The target was the iron(3+)-hydroxamate import ATP-binding protein FhuC: MESSHDIFRLHEITVHYGARCALERVTAQIPCGGLVALVGPNGAGKSTLLKALLGWLPLTRGEVRLGDRHPSHLHPRLAYLPQRAEVEWDFPVSVREVVAQGRWPVRGYFGRLTAADWQRVDEALEELDLTAFGGEQIRRLSGGQQQRMFLARAVAQGADIFLLDEPFTGLDLAATAELLHLLHRWRGQGRTVIAAVHDLPLVRVHFAHALLLDTRLVAAGSVDAVLTDDNLAAAYRQRIPVLGARP

The starting binder was a nanobody, numbered sequentially along its chain: QVQLVESGGGLVQAGGSLRLSCAASGLTSSIHNMAWFRRAPGKEREFVAAIEWILGITYYADSVKGRFTISRDHAKNTVSLQMNSLRPEDTAVYYCAAQGPGDLKNPFDPDDYDYWGQGTRVTVSA

This is the structural model for those sequences.
């Protein structure tokens, strides 16, 4: 059993976009090996925090570490999954070709993928139940299949830490349930999922840990300790506490 | 070899619009991001916008979000920047850039871009 117990350590994370403060002195620990939710109102800094965990942003102050490493040195372990709405689905590219992007980091800008790289692509497609769709154009996929394609790309990369930006948005009930089932299986395998999620009832049922943001950290810890009426009122600025009407 | 040539710069009054274009040659399917950066007189180069070449995912500097739109035309191997509601502080030389493969290559960091155009000047008068 590996003792490499990775924890993201966030210390005084502060990010500005010009004069606008997107994150202010966020200090927290994010455990690996489970499902972690980033929650809060729109504009609370959820996507900014995901980018900080990736090492993409200059920090006004503070630092992010995974264990003793800066995130920029964690390739191939980290994968970022974009929101589906940000993708131009009409671009003529096959599912297999998108998943193959996960293998590019070792080839340089003129390299070609080897037979071993293509084998890993095909294995990732199989894990995500997309083998039959490998030759299909990405525009032909259902919303659930689109998400599984991005997960397959991350698996082909060899990632074990998945940073998901609103992965459930726009999915119907059946596709959401399928994705959650997969994420719970991944948790059982020791993979880490950190997701920005707006659906609080979903977080209460399926996530073990949460960070509640409103530019600064309102609360972090177990979901039950984070999603209290007092914390939600503080983050959502006097909004009526949300009762889970829909799990 | 990847070569990038910008066009479309010029003089425009505040509140106006301008469309920059970047023609790329030598592109392969291995290009991850294409982007626009700018350098105002006496300042360092700053990020403006980026687009993933294959999937079209976009990134914008906060100062231009809502006013600028990056897009790509795969048939012509071009990337464009539509600039609306221009302000005098948008005055700069605008550079097109292309980023080679790499999943964790930072779309915002100019040091992560491998190919650069010569730039096109945009001047926004008050």
């Amino acid at each position: 059993m590996e003792s490499s117990h990775d924890i993201f350590r966030l210390h005084e994370i502060t990010v500005h976009y010009g004069a606008r403060c997107a994150l202010e002195r966020v200090t927290a620990q994010i455990p690996c090996g489970g499902l972690v939710a980033l929650v809060g109102p729109n504009g609370a800094g959820k996507s900014t925090l995901l980018k900080a965990l990736l090492g993409w942003l200059p920090l006004t102050r503070g630092e992010v570490r995974l264990g003793d490493r800066h995130p920029s040195h964690l390739h191939p372990r980290l994968a970022y999954l974009p929101q589906r709405a940000e993708v131009e689905w009409d671009f003529p590219v096959s599912v297999r070709e998108v998943v193959a992007q996960g293998r590019w980091p070792v080839r340089g800008y003129f390299g070609r993928l080897t037979a071993a790289d293509w084998q890993r692509v095909d294995e990732a497609l199989e894990e995500l139940d997309l083998t039959a769709f490998g030759g299909e154009q990405i525009r032909r996929l259902s919303g659930g299949q689109q998400q599984r394609m991005f997960l397959a790309r991350a698996v082909a990369q060899g990632a074990d830490i998945f940073l998901l930006d609103e992965p459930f948005t726009g999915l119907d009930l059946a596709a959401t349930a399928e994705l959650l089932h997969l994420l719970h299986r991944w948790r059982g395998q020791g993979r880490t999922v950190i997701a920005a999620v707006h659906d609080l009832p979903l977080v209460r049922v399926h996530f073990a840990h949460a960070l509640l943001l409103d530019t600064r950290l309102v609360a972090a810890g177990s979901v039950d300790a984070v999603l209290t009426d007092d914390n939600l009122a503080a983050a959502y600025r006097q909004r009526i506490p949300v009762l889970g009407a829909r799990p | 070899q990847v070569q990038l040539v910008e066009s479309g710069g010029g003089l425009v009054q505040a509140g106006g619009s301008l469309r920059l274009s970047c023609a790329a040659s030598g592109l392969t399917s291995s290009i991850h991001n294409m982007a626009w950066f700018r350098r105002a007189p006496g300042k360092e180069r700053e990020f403006v916008a980026a687009i993933e070449w294959i999937l079209g995912i976009t990134y914008y500097a906060d100062s231009v979000k809502g006013r600028f739109t990056i897009s790509r035309d795969h048939a012509k191997n071009t990337v464009s920047l539509q600039m609306n509601s221009l302000r005098p502080e948008d005055t700069a030389v605008y550079y097109c850039a292309a980023q080679g493969p790499g999943d964790l290559k930072n779309p915002f960091d100019p040091d992560d871009y491998d190919y650069w155009g010569q730039g096109t000047r945009v001047t926004v008068s008050a």

However plausible, all structures and binding effects described here were computed rather than measured.

The first design, p.Leu104Asp, was predicted to be an affinity-reducing change. In the binder's CDR3, Leu104 had rested against target His75, whereas the aspartate variant could not be placed reliably. A short, charged side chain probably suited this site less well than a nonpolar one.

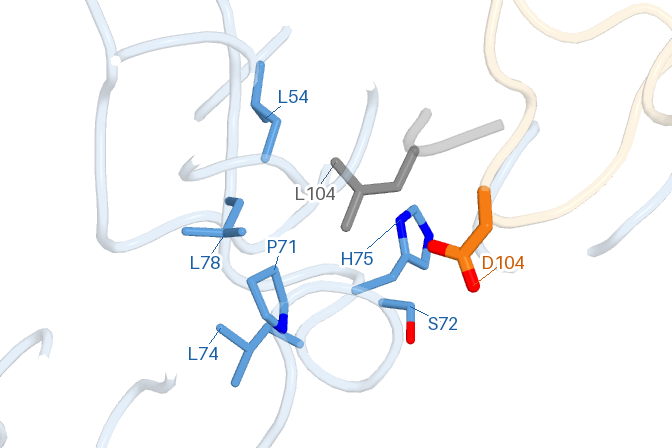
Binder mutation p.Leu104Asp is shown with the old side chain gray, the new one orange, and target residues including Leu54, His75 and Leu78 blue. Throughout, dashed lines are the polar contacts of just the one model drawn; the text goes by what most predictions agree on, which may be fewer bonds.

Following p.Thr58Ile and p.Gly100Arg, the target was expected to be bound better than by the parent sequence. Position 58 in CDR2 only grazed target Glu86 before and after. In CDR3, Gly100 had made no lasting contact, while arginine lay against target Tyr109 and hydrogen-bonded to it. This offered a plausible explanation, although neither mutation was tested alone. Both were carried forward.

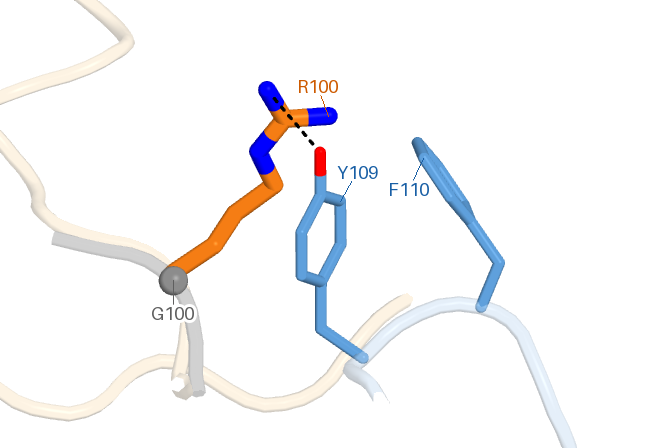
Mutation p.Gly100Arg is shown beside target Tyr109 and Phe110.

The binder was next altered by p.Arg100Tyr, and its modelled grip was thereby loosened. Tyrosine still touched target Tyr109 but lacked arginine's hydrogen bond, suggesting that packing alone was insufficient here. Contacts also shifted in CDR2, so the cause was uncertain.

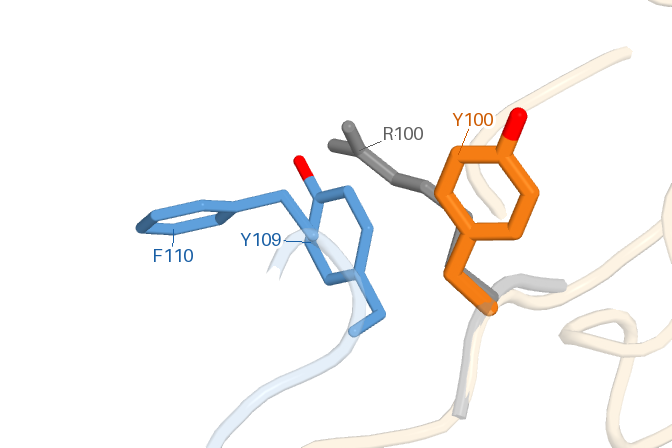
Mutation p.Arg100Tyr is shown beside target Tyr109 and Phe110.

Under p.Trp53Tyr, predicted affinity went down. Both aromatic residues at this CDR2 position merely brushed target Phe91, and contacts elsewhere were both gained and lost, leaving the decline without a clear explanation.

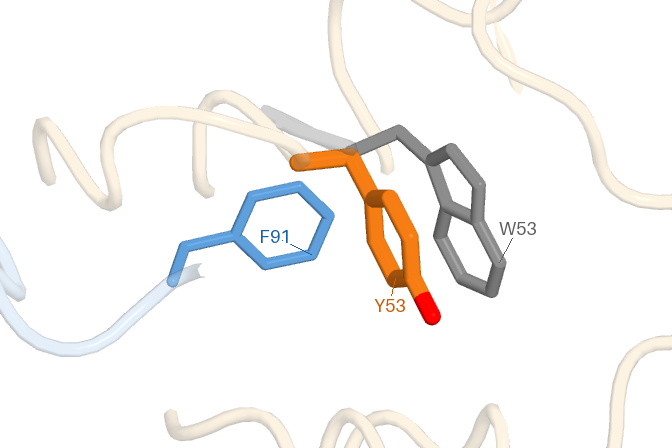
Mutation p.Trp53Tyr is shown beside target Phe91.

The combination of p.Arg100Met and p.Pro101Thr was computed to reduce affinity. In the parent sequence, Arg100 had engaged target Tyr109 and its CDR3 neighbor Pro101 had leaned on target Trp104. The variant yielded no dependable binding geometry, and the effects of the two mutations could not be separated.

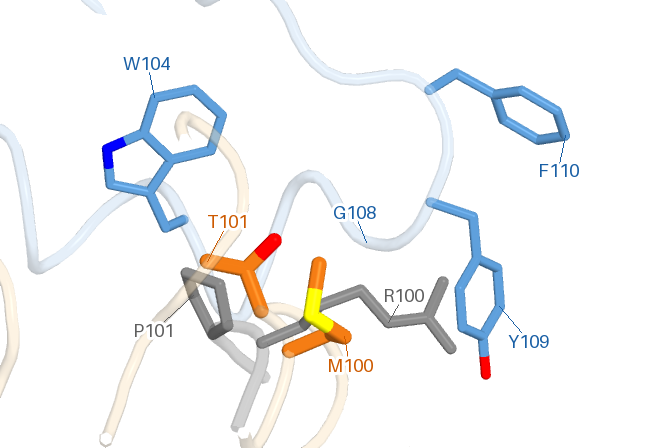
Mutations p.Arg100Met and p.Pro101Thr are shown with target Trp104, Gly108, Tyr109 and Phe110.

Following p.Pro101Ile, the target was predicted to be bound far worse than by the parent sequence. Proline had contacted target Trp104, but the new complex could not be modelled with confidence. Since isoleucine is also nonpolar, proline's ring shape or its restraint of the backbone may have mattered more than hydrophobicity.

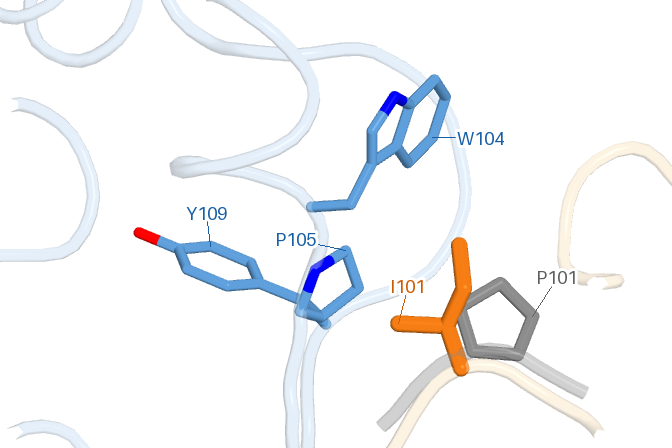
Mutation p.Pro101Ile is shown with target Trp104, Pro105 and Tyr109.

The binder was then altered by p.Leu104Val, which loosened its predicted grip. Leucine had reached target His75, whereas valine, like aspartate before it, left the binder's placement uncertain. The site therefore seemed to call for leucine's length and shape, beyond simply a nonpolar side chain.

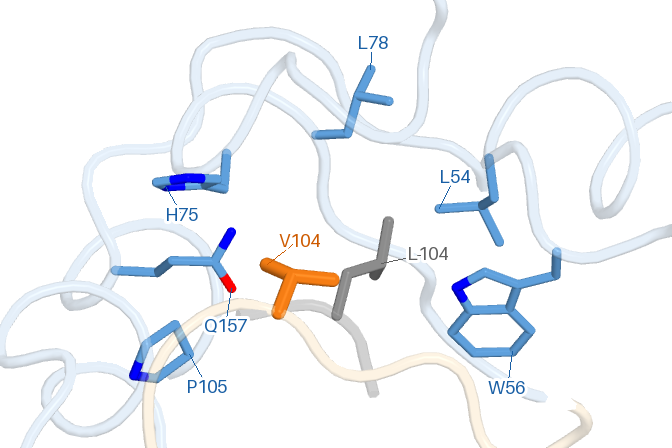
Mutation p.Leu104Val is shown with target Leu54, Trp56, His75 and Leu78.

Under p.Ile54Val, computed affinity fell. Ile54 in CDR2 had packed against target Phe91 and Val93, and no trustworthy arrangement emerged for the variant. Removing one carbon may have left this hydrophobic patch less well covered.

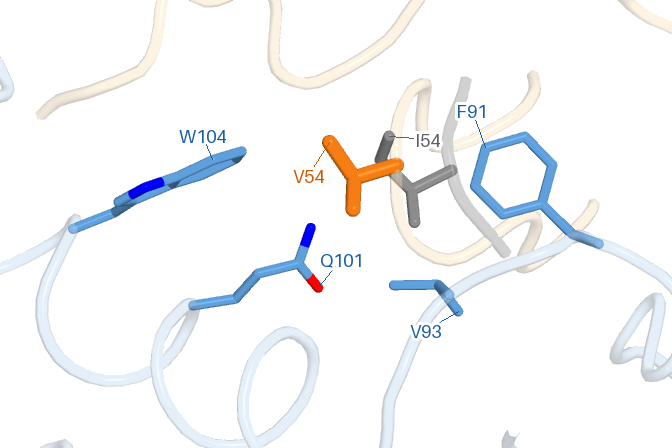
Mutation p.Ile54Val is shown with target Phe91, Val93, Gln101 and Trp104.

The p.Asp103Phe mutation was predicted to be a strongly affinity-enhancing change. Asp103 in CDR3 had touched target His75 and Pro105. Phenylalanine kept these partners, added target Leu74, Pro76 and Gln157, and formed a backbone hydrogen bond with His75. Binder Leu104 also gained a backbone hydrogen bond with target Trp56. The aromatic ring apparently filled a partly nonpolar site that the small carboxylate had used poorly. The mutation was retained.

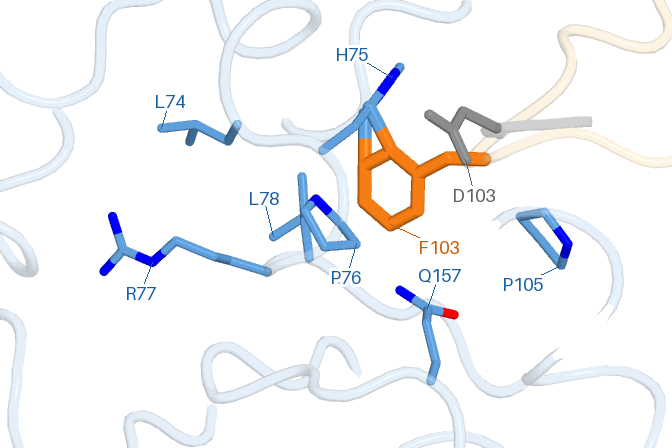
Mutation p.Asp103Phe is shown with target Leu74, His75, Pro76, Pro105 and Gln157.

Following p.Leu55Ala, the target was expected to be bound better than by the parent sequence. Leu55 in CDR2 had contacted target Val87 and Phe150 and shared a backbone hydrogen bond with Glu88. Alanine instead touched target Val98 and Phe150. Binder Ser29 gained a backbone hydrogen bond to target Gln101, binder Ile31 met target Tyr109, and binder Glu52 formed a salt bridge with target Arg153, although binder Ile54 and Ile57 lost some contacts. The smaller side chain may have let the binder settle differently and bring CDR1 closer. This design became the parent sequence.

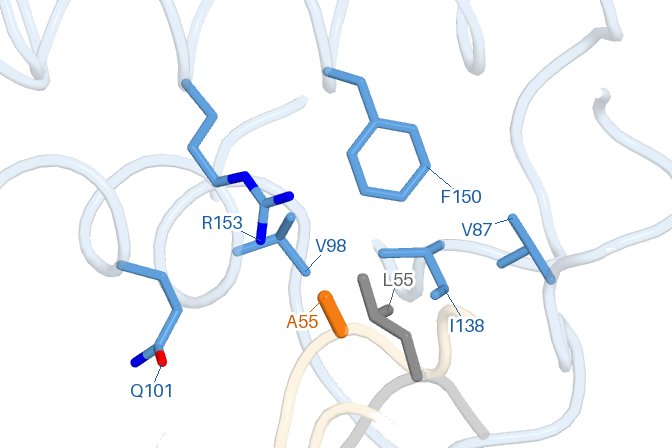
Mutation p.Leu55Ala is shown with target Val87, Val98, Phe150 and Arg153.

The binder was altered by p.Pro107Gly, and its modelled grip was greatly loosened. Pro107 in CDR3 had lain against target Trp56, whereas glycine made no persistent contact, and the new CDR1 contacts of Ser29 and Ile31 disappeared. Lost ring packing and a more flexible loop were both plausible causes.

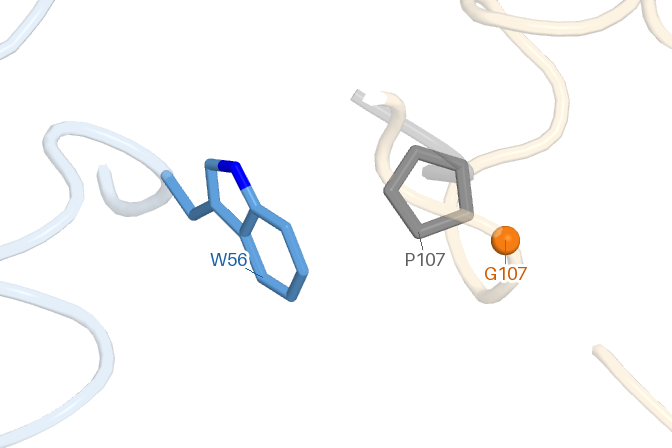
Mutation p.Pro107Gly is shown beside target Trp56.

Under p.Pro101His, predicted affinity went down. Proline had packed against target Trp104 and Tyr109, while histidine touched target Gln101 and Trp104 and made a backbone hydrogen bond with Tyr109. However, binder Ser29, Ser30 and Ile31 lost their respective contacts with target Gln101, Trp104 and Tyr109. Consistent with the earlier replacements, proline appeared to support the fit of the surrounding loops.

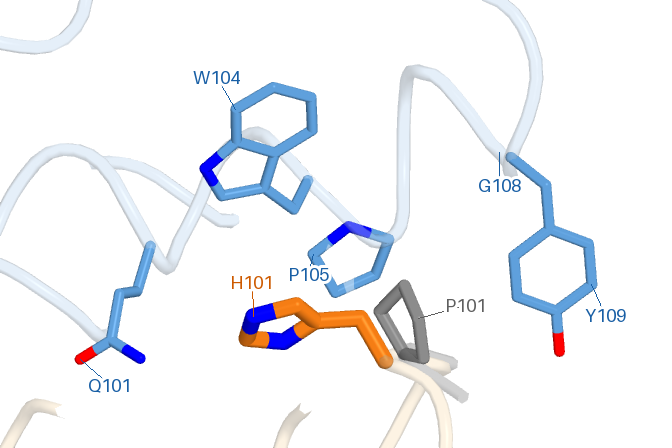
Mutation p.Pro101His is shown with target Gln101, Trp104 and Tyr109.

Together, p.Ile57Leu and p.Phe108His were computed to be affinity-reducing. In CDR2, Ile57 had contacted target Pro82 and Phe150, but leucine met Ala85 instead. In CDR3, Phe108 had covered target Lys51, Trp56 and Leu57, while the more polar histidine scarcely reached Lys51. The same CDR1 contacts were lost again, and either mutation could have been responsible.

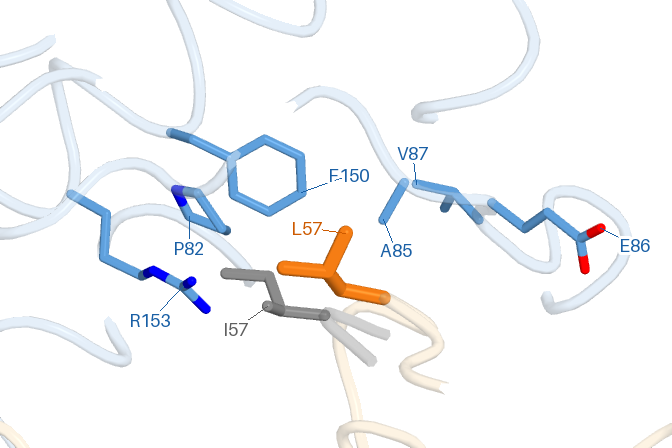
Mutation p.Ile57Leu is shown with target Pro82, Ala85 and Phe150.

Following p.Ile57Glu, the target was predicted to be bound far worse than by the parent sequence. Glutamate preserved the contacts with target Pro82 and Phe150 and formed a salt bridge with Arg153. Binder Glu52, however, lost its own bridge to that arginine, and the CDR1 contacts rearranged. The mutation thus appeared to trade one ion pair for another while placing a charge against nonpolar surface.

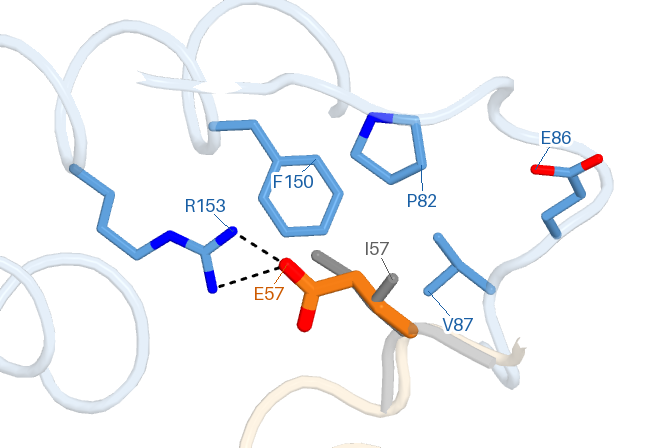
Mutation p.Ile57Glu is shown with target Pro82, Phe150 and Arg153.

The binder was altered by p.Asn106Tyr, which sharply loosened its computed grip. Asn106 in CDR3 had both touched target Trp56 and hydrogen-bonded to its backbone. Tyrosine kept only the packing, and binder residues 29 to 31 lost contacts as well. The compact amide probably supplied a bonding geometry that the bulky ring could not reproduce.

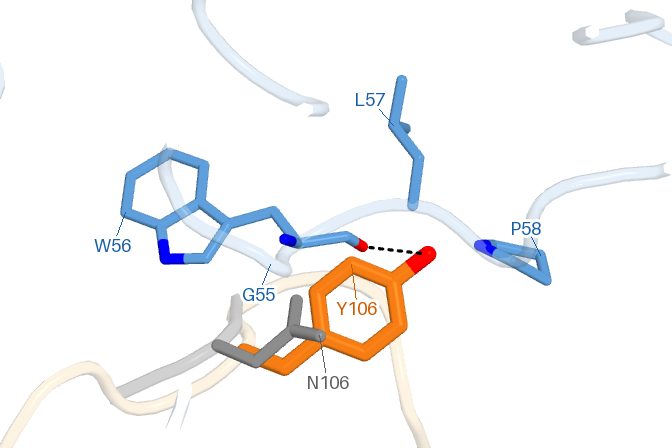
Mutation p.Asn106Tyr is shown with target Gly55, Trp56, Leu57 and Pro58.

The best design overall carried p.Leu55Ala, p.Thr58Ile, p.Gly100Arg and p.Asp103Phe. Its interface was modelled with confidence, and it was predicted to bind far better than the starting nanobody.

Its sequence was: QVQLVESGGGLVQAGGSLRLSCAASGLTSSIHNMAWFRRAPGKEREFVAAIEWIAGIIYYADSVKGRFTISRDHAKNTVSLQMNSLRPEDTAVYYCAAQRPGFLKNPFDPDDYDYWGQGTRVTVSA

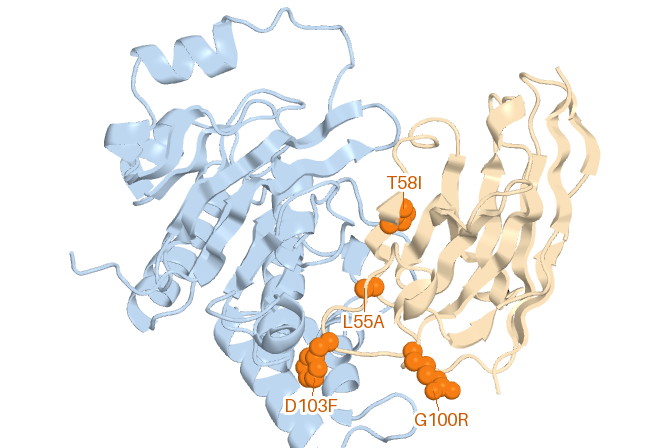
The whole final complex is shown with the target pale blue, the binder pale orange, and side chains differing from the start as orange spheres.

Taken together, the predictions favored a CDR3 that combined nonpolar packing with well-placed hydrogen bonds. This meant an aromatic ring at binder position 103 against target His75, Pro76 and Pro105, with leucine beside it at 104. It also meant binder Arg100 and Pro101 against target Trp104, Tyr109 and Phe110, and binder Asn106, Pro107 and Phe108 around target Trp56. In CDR2, the models preferred a small residue at 55 facing target Val98 and Phe150, tryptophan at 53, and isoleucine at 54 and 57. Binder Glu52 paired with target Arg153, while the backbones of binder Gly56 and Ile58 bonded to those of target Glu88 and Glu86. CDR1 contacts and a salt bridge from framework Asp62 to target Arg20 extended the interface.

The predictions disfavored replacing either CDR3 proline at 101 or 107, shortening binder Ile54 or Leu104, placing an acid at 57 or 104, and exchanging the hydrogen-bonding residues at 100 or 106 for tyrosine. A new hydrogen bond or salt bridge was no assurance of better predicted binding when it came at the expense of the CDR1 contacts.